# Mutating a nanobody against a Rhizobium DUF982 protein

The target is a DUF982 domain-containing protein from Rhizobium.

Target sequence: MSLRDCGQGVDVMQHSHGVWSSWVTVVFEHDNVRTLASPREALDVLQGEWPRPGGPRHRNAVNACRGALDKTTPLAIARASFLSACGEAGMACAVTAACPPHPVSITIP

Starting nanobody, numbered sequentially rather than by an antibody scheme: QVQLQESGGGLVQPGGSLRLSCAASGRITGDNNMSWFRQAPGKEREFVATADSRTGVLFYADSVQGRFTVSRDNAKNTVYLQMNSLKPEDTAVYYCAIRQYSPYRPSSRYWGQGTQVTVSS

Co-folded model of the target and the binder:
């Protein structure tokens, strides 16, 4: 039952600022998989141990996620920019459902 | 500190099935991956499957796709590996691992001691 704590007892309409409607799952390594719900979490990853930092899509994703935090860039643009940075870095990533009702399985080559 | 306890290994005939379990105890974060790796004699340890605690996203190595199913019970901090259609090539020591995430800190990874799976007639 712990997989269902999102939305329960939370007023999403009042306090859902800065959270994507669909999340992003990123595979850094086989057992190093991150599921990110927001530009804040994406920015932390982009500015942490990013595999190939400094490329144009990496810089654009950093700027877009910062813009989303400042409310000058739409959340969806920040997500798309992050996905583009993942592609530049050669990492598998996918948009996944926020708080899915059941576990999902994806295959990453 | 995190401790991992694997169980369920054994000897099975080709085409058979086994179910492995691994329970994690200690300081377990809410954002973690529980994974299975294996190491056959004379080979490097290789990835088998992983399950994400946050959304239940599941990943498999190509060699086991369609035959193995990973699952987890977050309330028990336990990951399972259902292994069907076993082949002699699946013979290995199977290791449980957990990778834990915390904001603003590097992830930490812990390993179990392993459980032997032998597929032989």
């Amino acid at each position: 039952m712990s997989l269902r704590d999102c939305g329960q007892g939370v007023d999403v309409m009042q306090h859902s600022h800065g959270v994507w409607s669909s999340w992003v799952t990123v595979v850094f390594e086989h057992d190093n998989v991150r599921t990110l719900a927001s530009p804040r979490e994406a920015l932390d990853v982009l500015q942490g141990e990013w595999p190939r930092p400094g490329g144009p899509r990496h810089r654009n994703a950093v700027n877009a996620c910062r813009g989303a935090l400042d409310k000058t860039t739409p959340l969806a643009i920040a997500r798309a920019s992050f996905l583009s940075a993942c592609g530049e870095a050669g990492m598998a990533c996918a948009v996944t459902a926020a708080c899915p009702p059941h576990p999902v399985s994806i295959t990453i080559p | 500190q995190v401790q991992l306890q694997e169980s369920g290994g054994g000897l099975v005939q080709p085409g058979g099935s086994l179910r492995l379990s691994c329970a994690a105890s200690g300081r377990i974060t809410g954002d973690n991956n529980m994974s299975w790796f294996r190491q056959a004699p004379g080979k490097e340890r290789e990835f088998v499957a992983t399950a994400d605690s946050r959304t239940g996203v599941l990943f498999y190595a190509d060699s086991v796709q369609g035959r193995f199913t990973v699952s987890r019970d977050n309330a028990k901090n336990t990951v399972y590996l259902q292994m069907n259609s076993l082949k002699p090539e699946d013979t290995a020591v199977y290791y449980c691992a957990i990778r834990q995430y915390s904001p603003y800190r590097p992830s930490s990874r812990y390993w179990g001691q392993g459980t032997q799976v032998t597929v032989s007639s």

All structures and outcomes here are computed predictions, untested by experiment.

1. What happens when the starting nanobody takes S35P in CDR1 and R54N in CDR2? It is predicted to bind far worse, so the starting design remains the incumbent. Binder Ser35 only grazes target Asp31, whereas binder Arg54 hydrogen-bonds to the backbone of target Thr35 and forms a salt bridge with target Glu41. The mutant yields no reliable complex, perhaps because asparagine lacks the charge or proline distorts the backbone.

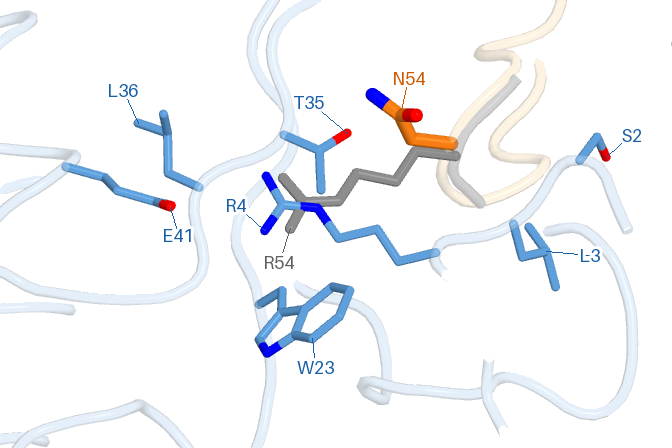
R54N, with the old side chain in gray, the new in orange, and target residues including Trp23, Thr35 and Glu41 in blue. Only one of the repeated predictions is pictured each time, with dashes for its possible hydrogen bonds; the discussion ignores those that don't recur across predictions.

2. How do the neighboring CDR2 mutations S53W and R54Y fare? Predicted affinity is far lower, with no dependable binding position. Binder Ser53 has no lasting contact to lose, but tyrosine cannot reproduce the salt bridge from binder Arg54 to target Glu41. That loss or the added bulk could be responsible.

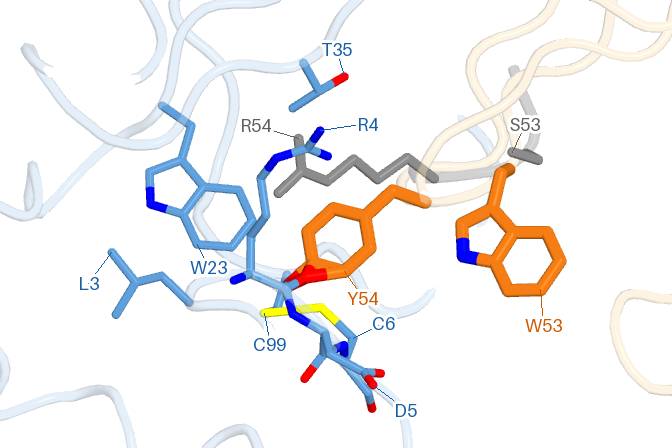
R54Y and S53W, with target residues including Asp5, Trp23 and Thr35.

3. What follows from S35K in CDR1 with G56I in CDR2? The calculation strongly disfavors the pair and cannot place the nanobody reliably. Binder Gly56 makes a backbone-to-backbone hydrogen bond with target Val104, possibly in a conformation that branched isoleucine resists. The long lysine replacing Ser35 could equally be at fault.

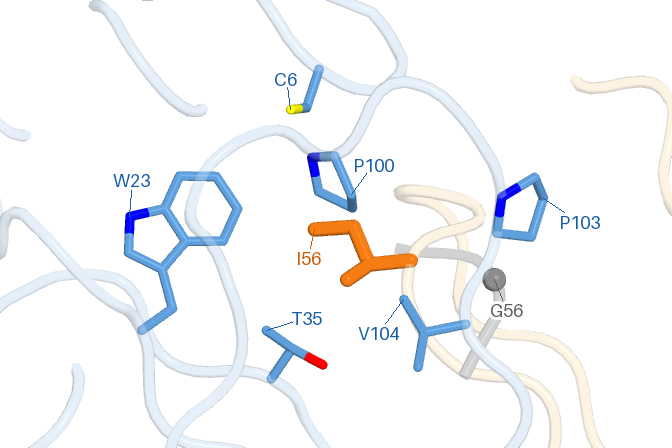
G56I, with target residues including Pro100, Pro103 and Val104.

4. What does R99K do in CDR3? It gives a poorer predicted binder. Binder Arg99 lies against target Asp31 and Asn32 and forms a salt bridge with the aspartate. Lysine still touches Asn32 but pairs with target Glu29 instead, and binder Asn33 loses its hydrogen bond to the target's Asp31 backbone. Arginine's broad, flat tip seems to suit this loop in a way that charge alone does not.

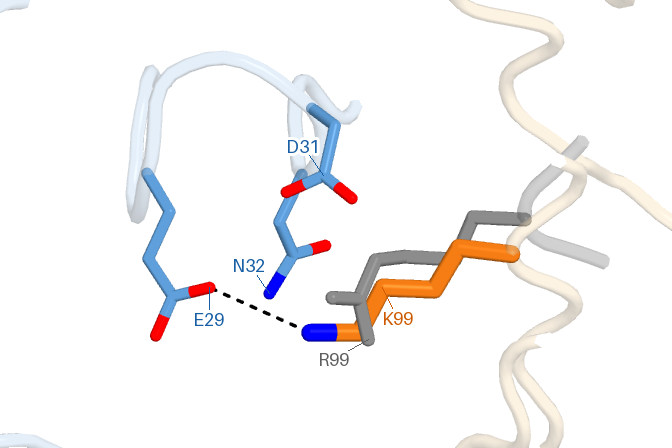
R99K, with target Glu29, Asp31 and Asn32.

5. How does CDR2 respond to T55D? The mutant is predicted to bind worse. Binder Thr55 rests against target Trp23, Thr35 and Pro100, whereas aspartate finds no steady partner and the nanobody sits differently. A short, negatively charged side chain is probably costly to bury against this largely nonpolar patch.

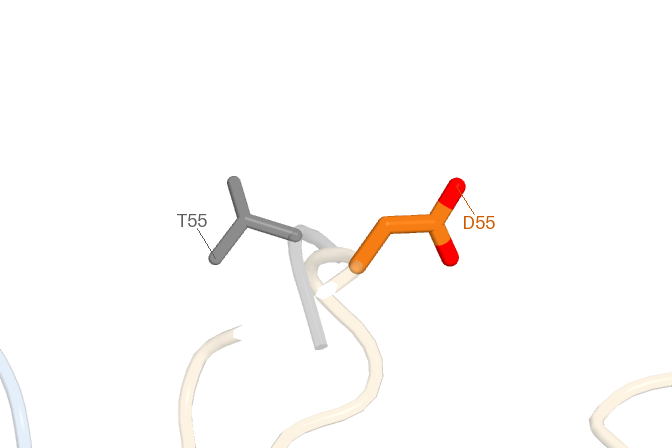
T55D, with the old binder laid onto the new pose and no target residue close enough to draw.

6. What comes of D52T in CDR2 with Y101R in CDR3? Predicted affinity is about the same, and the incumbent stays. Binder position 52 trades a hydrogen bond to target Thr35 for contact with target Val33. Position 101 loses its hydrogen bond to target Asn32 and brings a positive charge beside target Arg34. Gains elsewhere, including a salt bridge from binder Arg54 to target Asp5, may offset these costs.

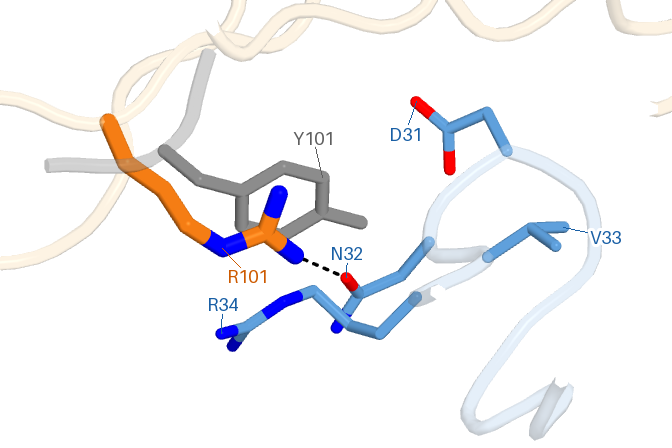
Y101R, with target Asp31, Asn32, Val33 and Arg34.

7. What is the effect of T55R in CDR2 with Y104F in CDR3? The pair is predicted to be harmless, but is not kept. Binder Arg55 stays against target Thr35 while giving up Trp23 and Pro100, and position 104 loses only a glancing contact with target Asp44. Threonine's particular contacts appear dispensable.

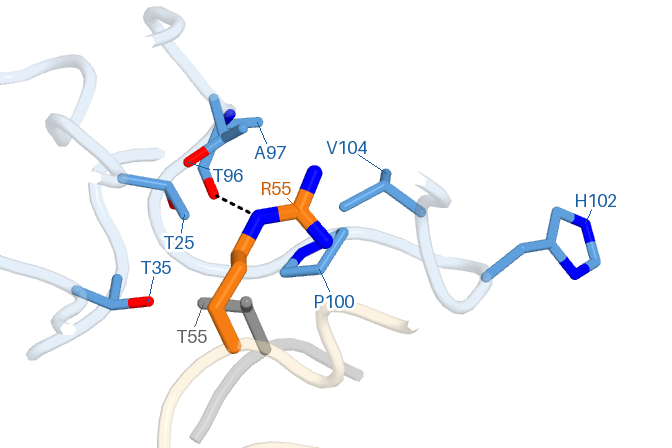
T55R, with target residues including Thr35, Pro100 and His102.

8. How does R54D fare alone in CDR2? It is predicted to be very harmful, and no reliable complex emerges. Aspartate is much shorter than the arginine that reaches the target's Thr35 backbone, and it would repel target Glu41. This isolates position 54 as sensitive and suggests that losing Arg54 contributes in steps 1 and 2.

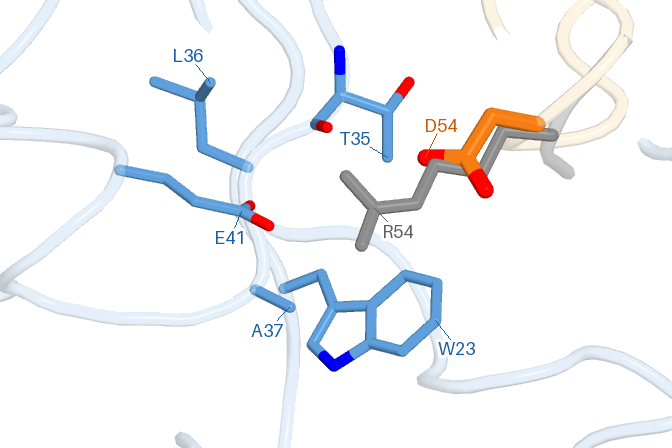
R54D laid onto the earlier design's pose, with target residues including Thr35, Ala37 and Glu41.

9. What happens when F59A in CDR2 accompanies R99K? The result is a far poorer predicted binder with no settled position on the target. Binder Phe59 covers target Thr25, Val33, Ile106 and Ile108, a mostly hydrophobic surface that alanine cannot span. Since R99K alone costs less, removing the ring probably adds to the damage.

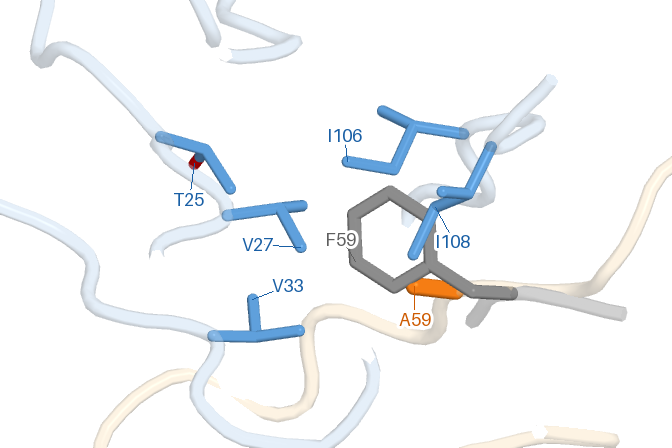
F59A, with target Thr25, Val27, Val33, Ile106 and Ile108.

10. Where do S53R and F59D lead in CDR2? Predicted affinity is far lower, and the complex cannot be modelled with confidence. Aspartate would put a charge where binder Phe59 meets hydrophobic target side chains. That is a plausible cause, although the new Arg53 may contribute.

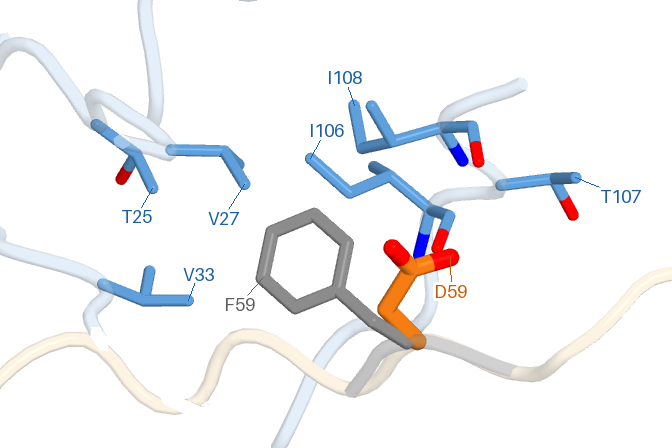
F59D laid onto the earlier design's pose, with target residues including Val33, Ile106 and Ile108.

11. What does pairing T55R with L58T do in CDR2? The calculation is about neutral, so neither is kept. Binder Arg55 now hydrogen-bonds to the target backbone at Ala97, Cys99, Pro100 and His102, while Thr58 preserves leucine's backbone pairing with target Val104 and Ile106. Binder Asn33 and Tyr101 lose hydrogen bonds to target Asp31 and Asn32, respectively, which may cancel any gain.

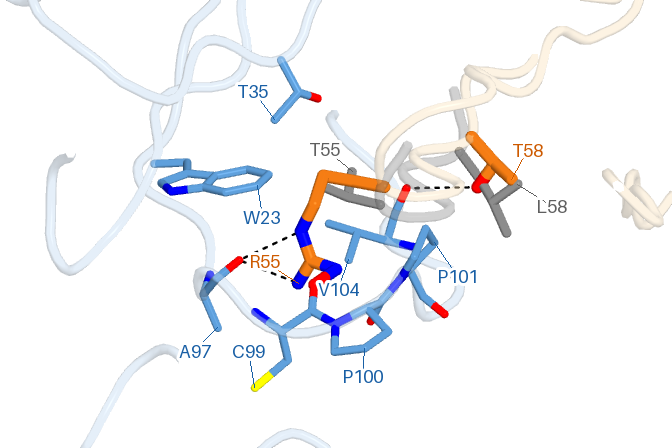
T55R and L58T, with target residues including Ala97, Cys99, Pro100 and Val104.

12. How does L58V fare alone in CDR2? It is predicted to bind better and becomes the incumbent. Valine keeps the backbone hydrogen bonds to target Val104 and Ile106 but drops leucine's contact with Ser105. Elsewhere, binder Thr50 gains a hydrogen bond to the target's His30 backbone and binder Asn33 settles against target Asp31 and Val33, though the hydrogen bonds lost in step 11 go here too. Valine's preference for an extended backbone may help, but threonine shares it, so the explanation is incomplete.

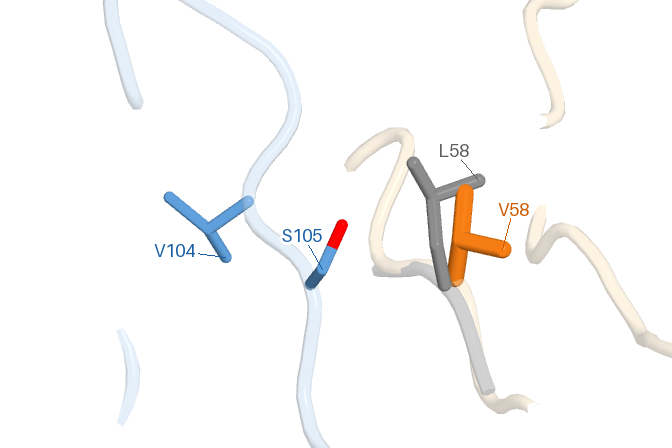
L58V, with target Val104 and Ser105.

13. What do T55G and V57I do to the incumbent's CDR2? Predicted affinity is higher, and both are carried forward. Glycine gives up threonine's contact with target Trp23 and only brushes Thr35 and Pro100. Where binder Val57 touches target Val104 and Ile106, the larger isoleucine meets Thr25, Val33 and Ile106. The nanobody shifts, and its own Asp31 gains a salt bridge with target Arg34. Fuller hydrophobic contact or a freer turn could be responsible, but neither mutation is tested alone.

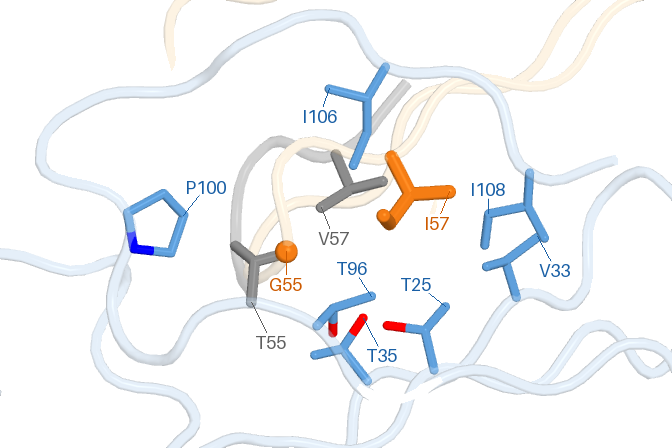
V57I and T55G, with target residues including Thr25, Val33, Thr35 and Ile106.

14. What is the effect of Y101D in CDR3? Predicted affinity hardly changes, and tyrosine stays. Aspartate forms a salt bridge with target Arg34 but gives up the hydrogen bond to target Asn32. As the nanobody shifts, binder Asp31 loses its own bridge to Arg34, so the new charge pair seems merely to replace the old.

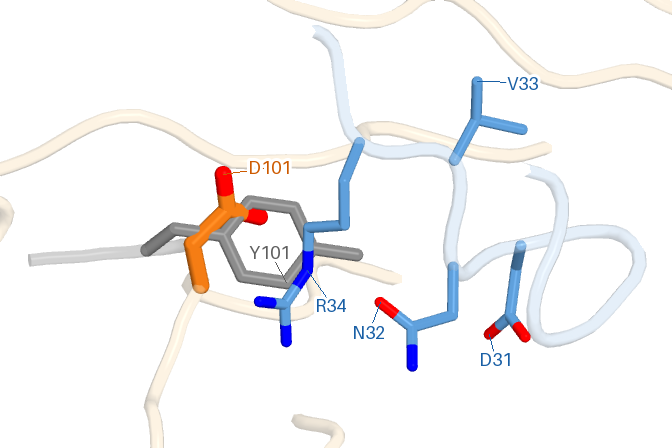
Y101D, with target Asp31, Asn32, Val33 and Arg34.

15. How do T50I in CDR2 and Y104D in CDR3 fare? They are strongly disfavored by the calculation. Isoleucine touches target Asp31 but lacks the hydroxyl with which binder Thr50 can bond to the target's His30 backbone. Binder Tyr104 by now leans on target Asp44 and hydrogen-bonds to it through its own backbone, whereas Asp104 holds no steady contact. The lost hydrogen bonds or repulsion between the aspartates could explain the result.

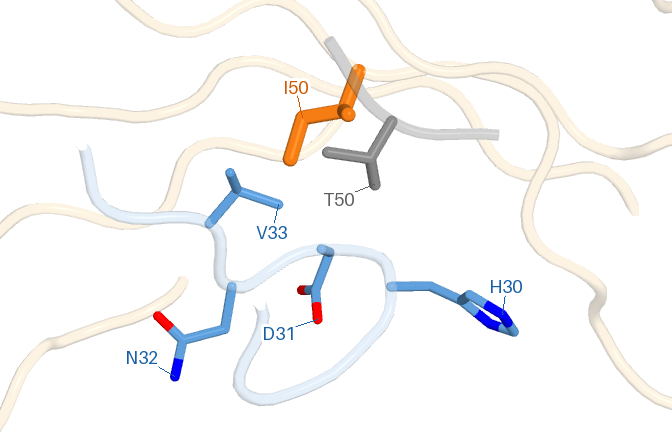
T50I, with target His30, Asp31, Asn32 and Val33.

16. What comes of Y101F and R109Y, both in CDR3? They make a better predicted binder, which becomes the incumbent. Binder Phe101 stays against target Arg34 without tyrosine's contacts to Asn32, and Tyr109 replaces arginine's salt bridge to target Asp31 with a hydrogen bond. Binder Arg99 also loses a salt bridge to target Glu29. These contacts do not explain the gain, and neither mutation can be credited separately.

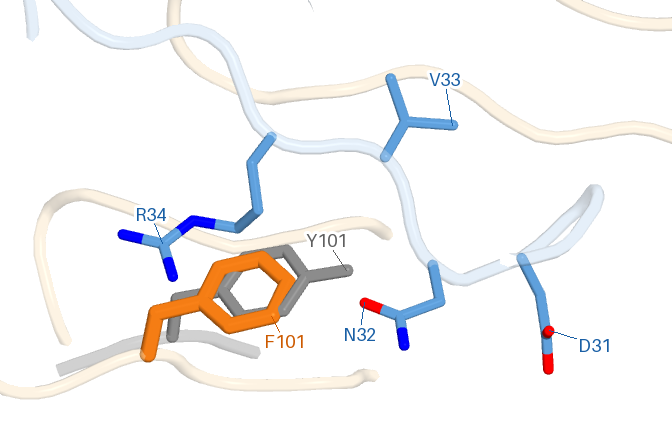
Y101F, with target Asp31, Asn32, Val33 and Arg34.

17. What does F101T do in CDR3? The mutant is predicted to bind far worse, so Phe101 stays. Threonine still touches target Arg34, leaving no clear explanation in the contacts. Arginine and aspartate are tolerated here in earlier designs, so threonine's branched shape or the changed surroundings may matter more than the missing ring alone.

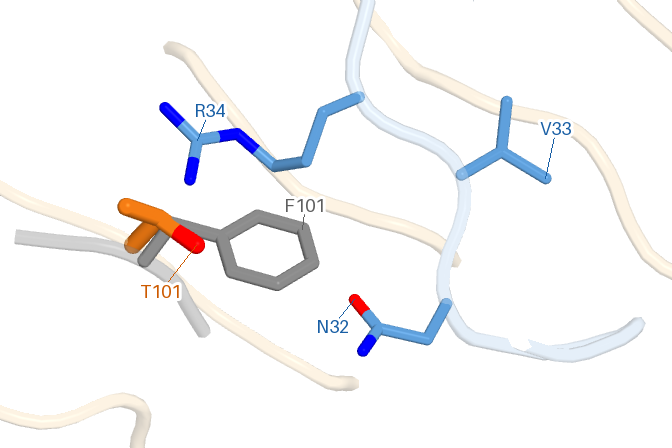
F101T, with target Asn32, Val33 and Arg34.

The best design carries T55G, V57I, L58V, Y101F and R109Y. It is predicted to bind far better than the starting nanobody, with a confidently modelled interface.

Its sequence: QVQLQESGGGLVQPGGSLRLSCAASGRITGDNNMSWFRQAPGKEREFVATADSRGGIVFYADSVQGRFTVSRDNAKNTVYLQMNSLKPEDTAVYYCAIRQFSPYRPSSYYWGQGTQVTVSS

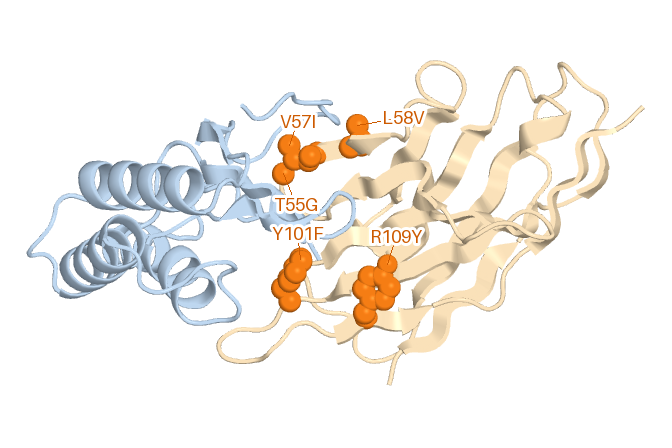
The whole final complex, with the target in pale blue, the binder in pale orange and the side chains that differ from the start as orange spheres.

The predictions favor a CDR2 that combines backbone pairing, hydrophobic contact and a well-placed positive charge. Binder Gly56 and Val58 pair with the backbone of target Val104, and valine is preferred to leucine at 58. Large nonpolar side chains at binder 57 and 59 cover the patch formed by target Thr25, Val27, Val33 and Ile106, while binder Arg54 reaches target Glu41 and the Thr35 backbone. Position 55 accommodates glycine, threonine or arginine.

Around target His30 and Asp31, the favored design offers framework Phe37 and Phe47, hydrogen bonds from Thr50 and Tyr109, and a salt bridge from Arg99. Binder Asp31 and Phe101 meet target Arg34, and binder Tyr104 meets target Arg40 and Asp44.

The calculations argue against aspartate at binder 54 or 55, lysine at 99 and threonine at 101. On the less certain evidence of paired mutations, they also discourage removing the Phe59 ring, enlarging Gly56, placing proline or lysine at 35, and combining Ile50 with Asp104.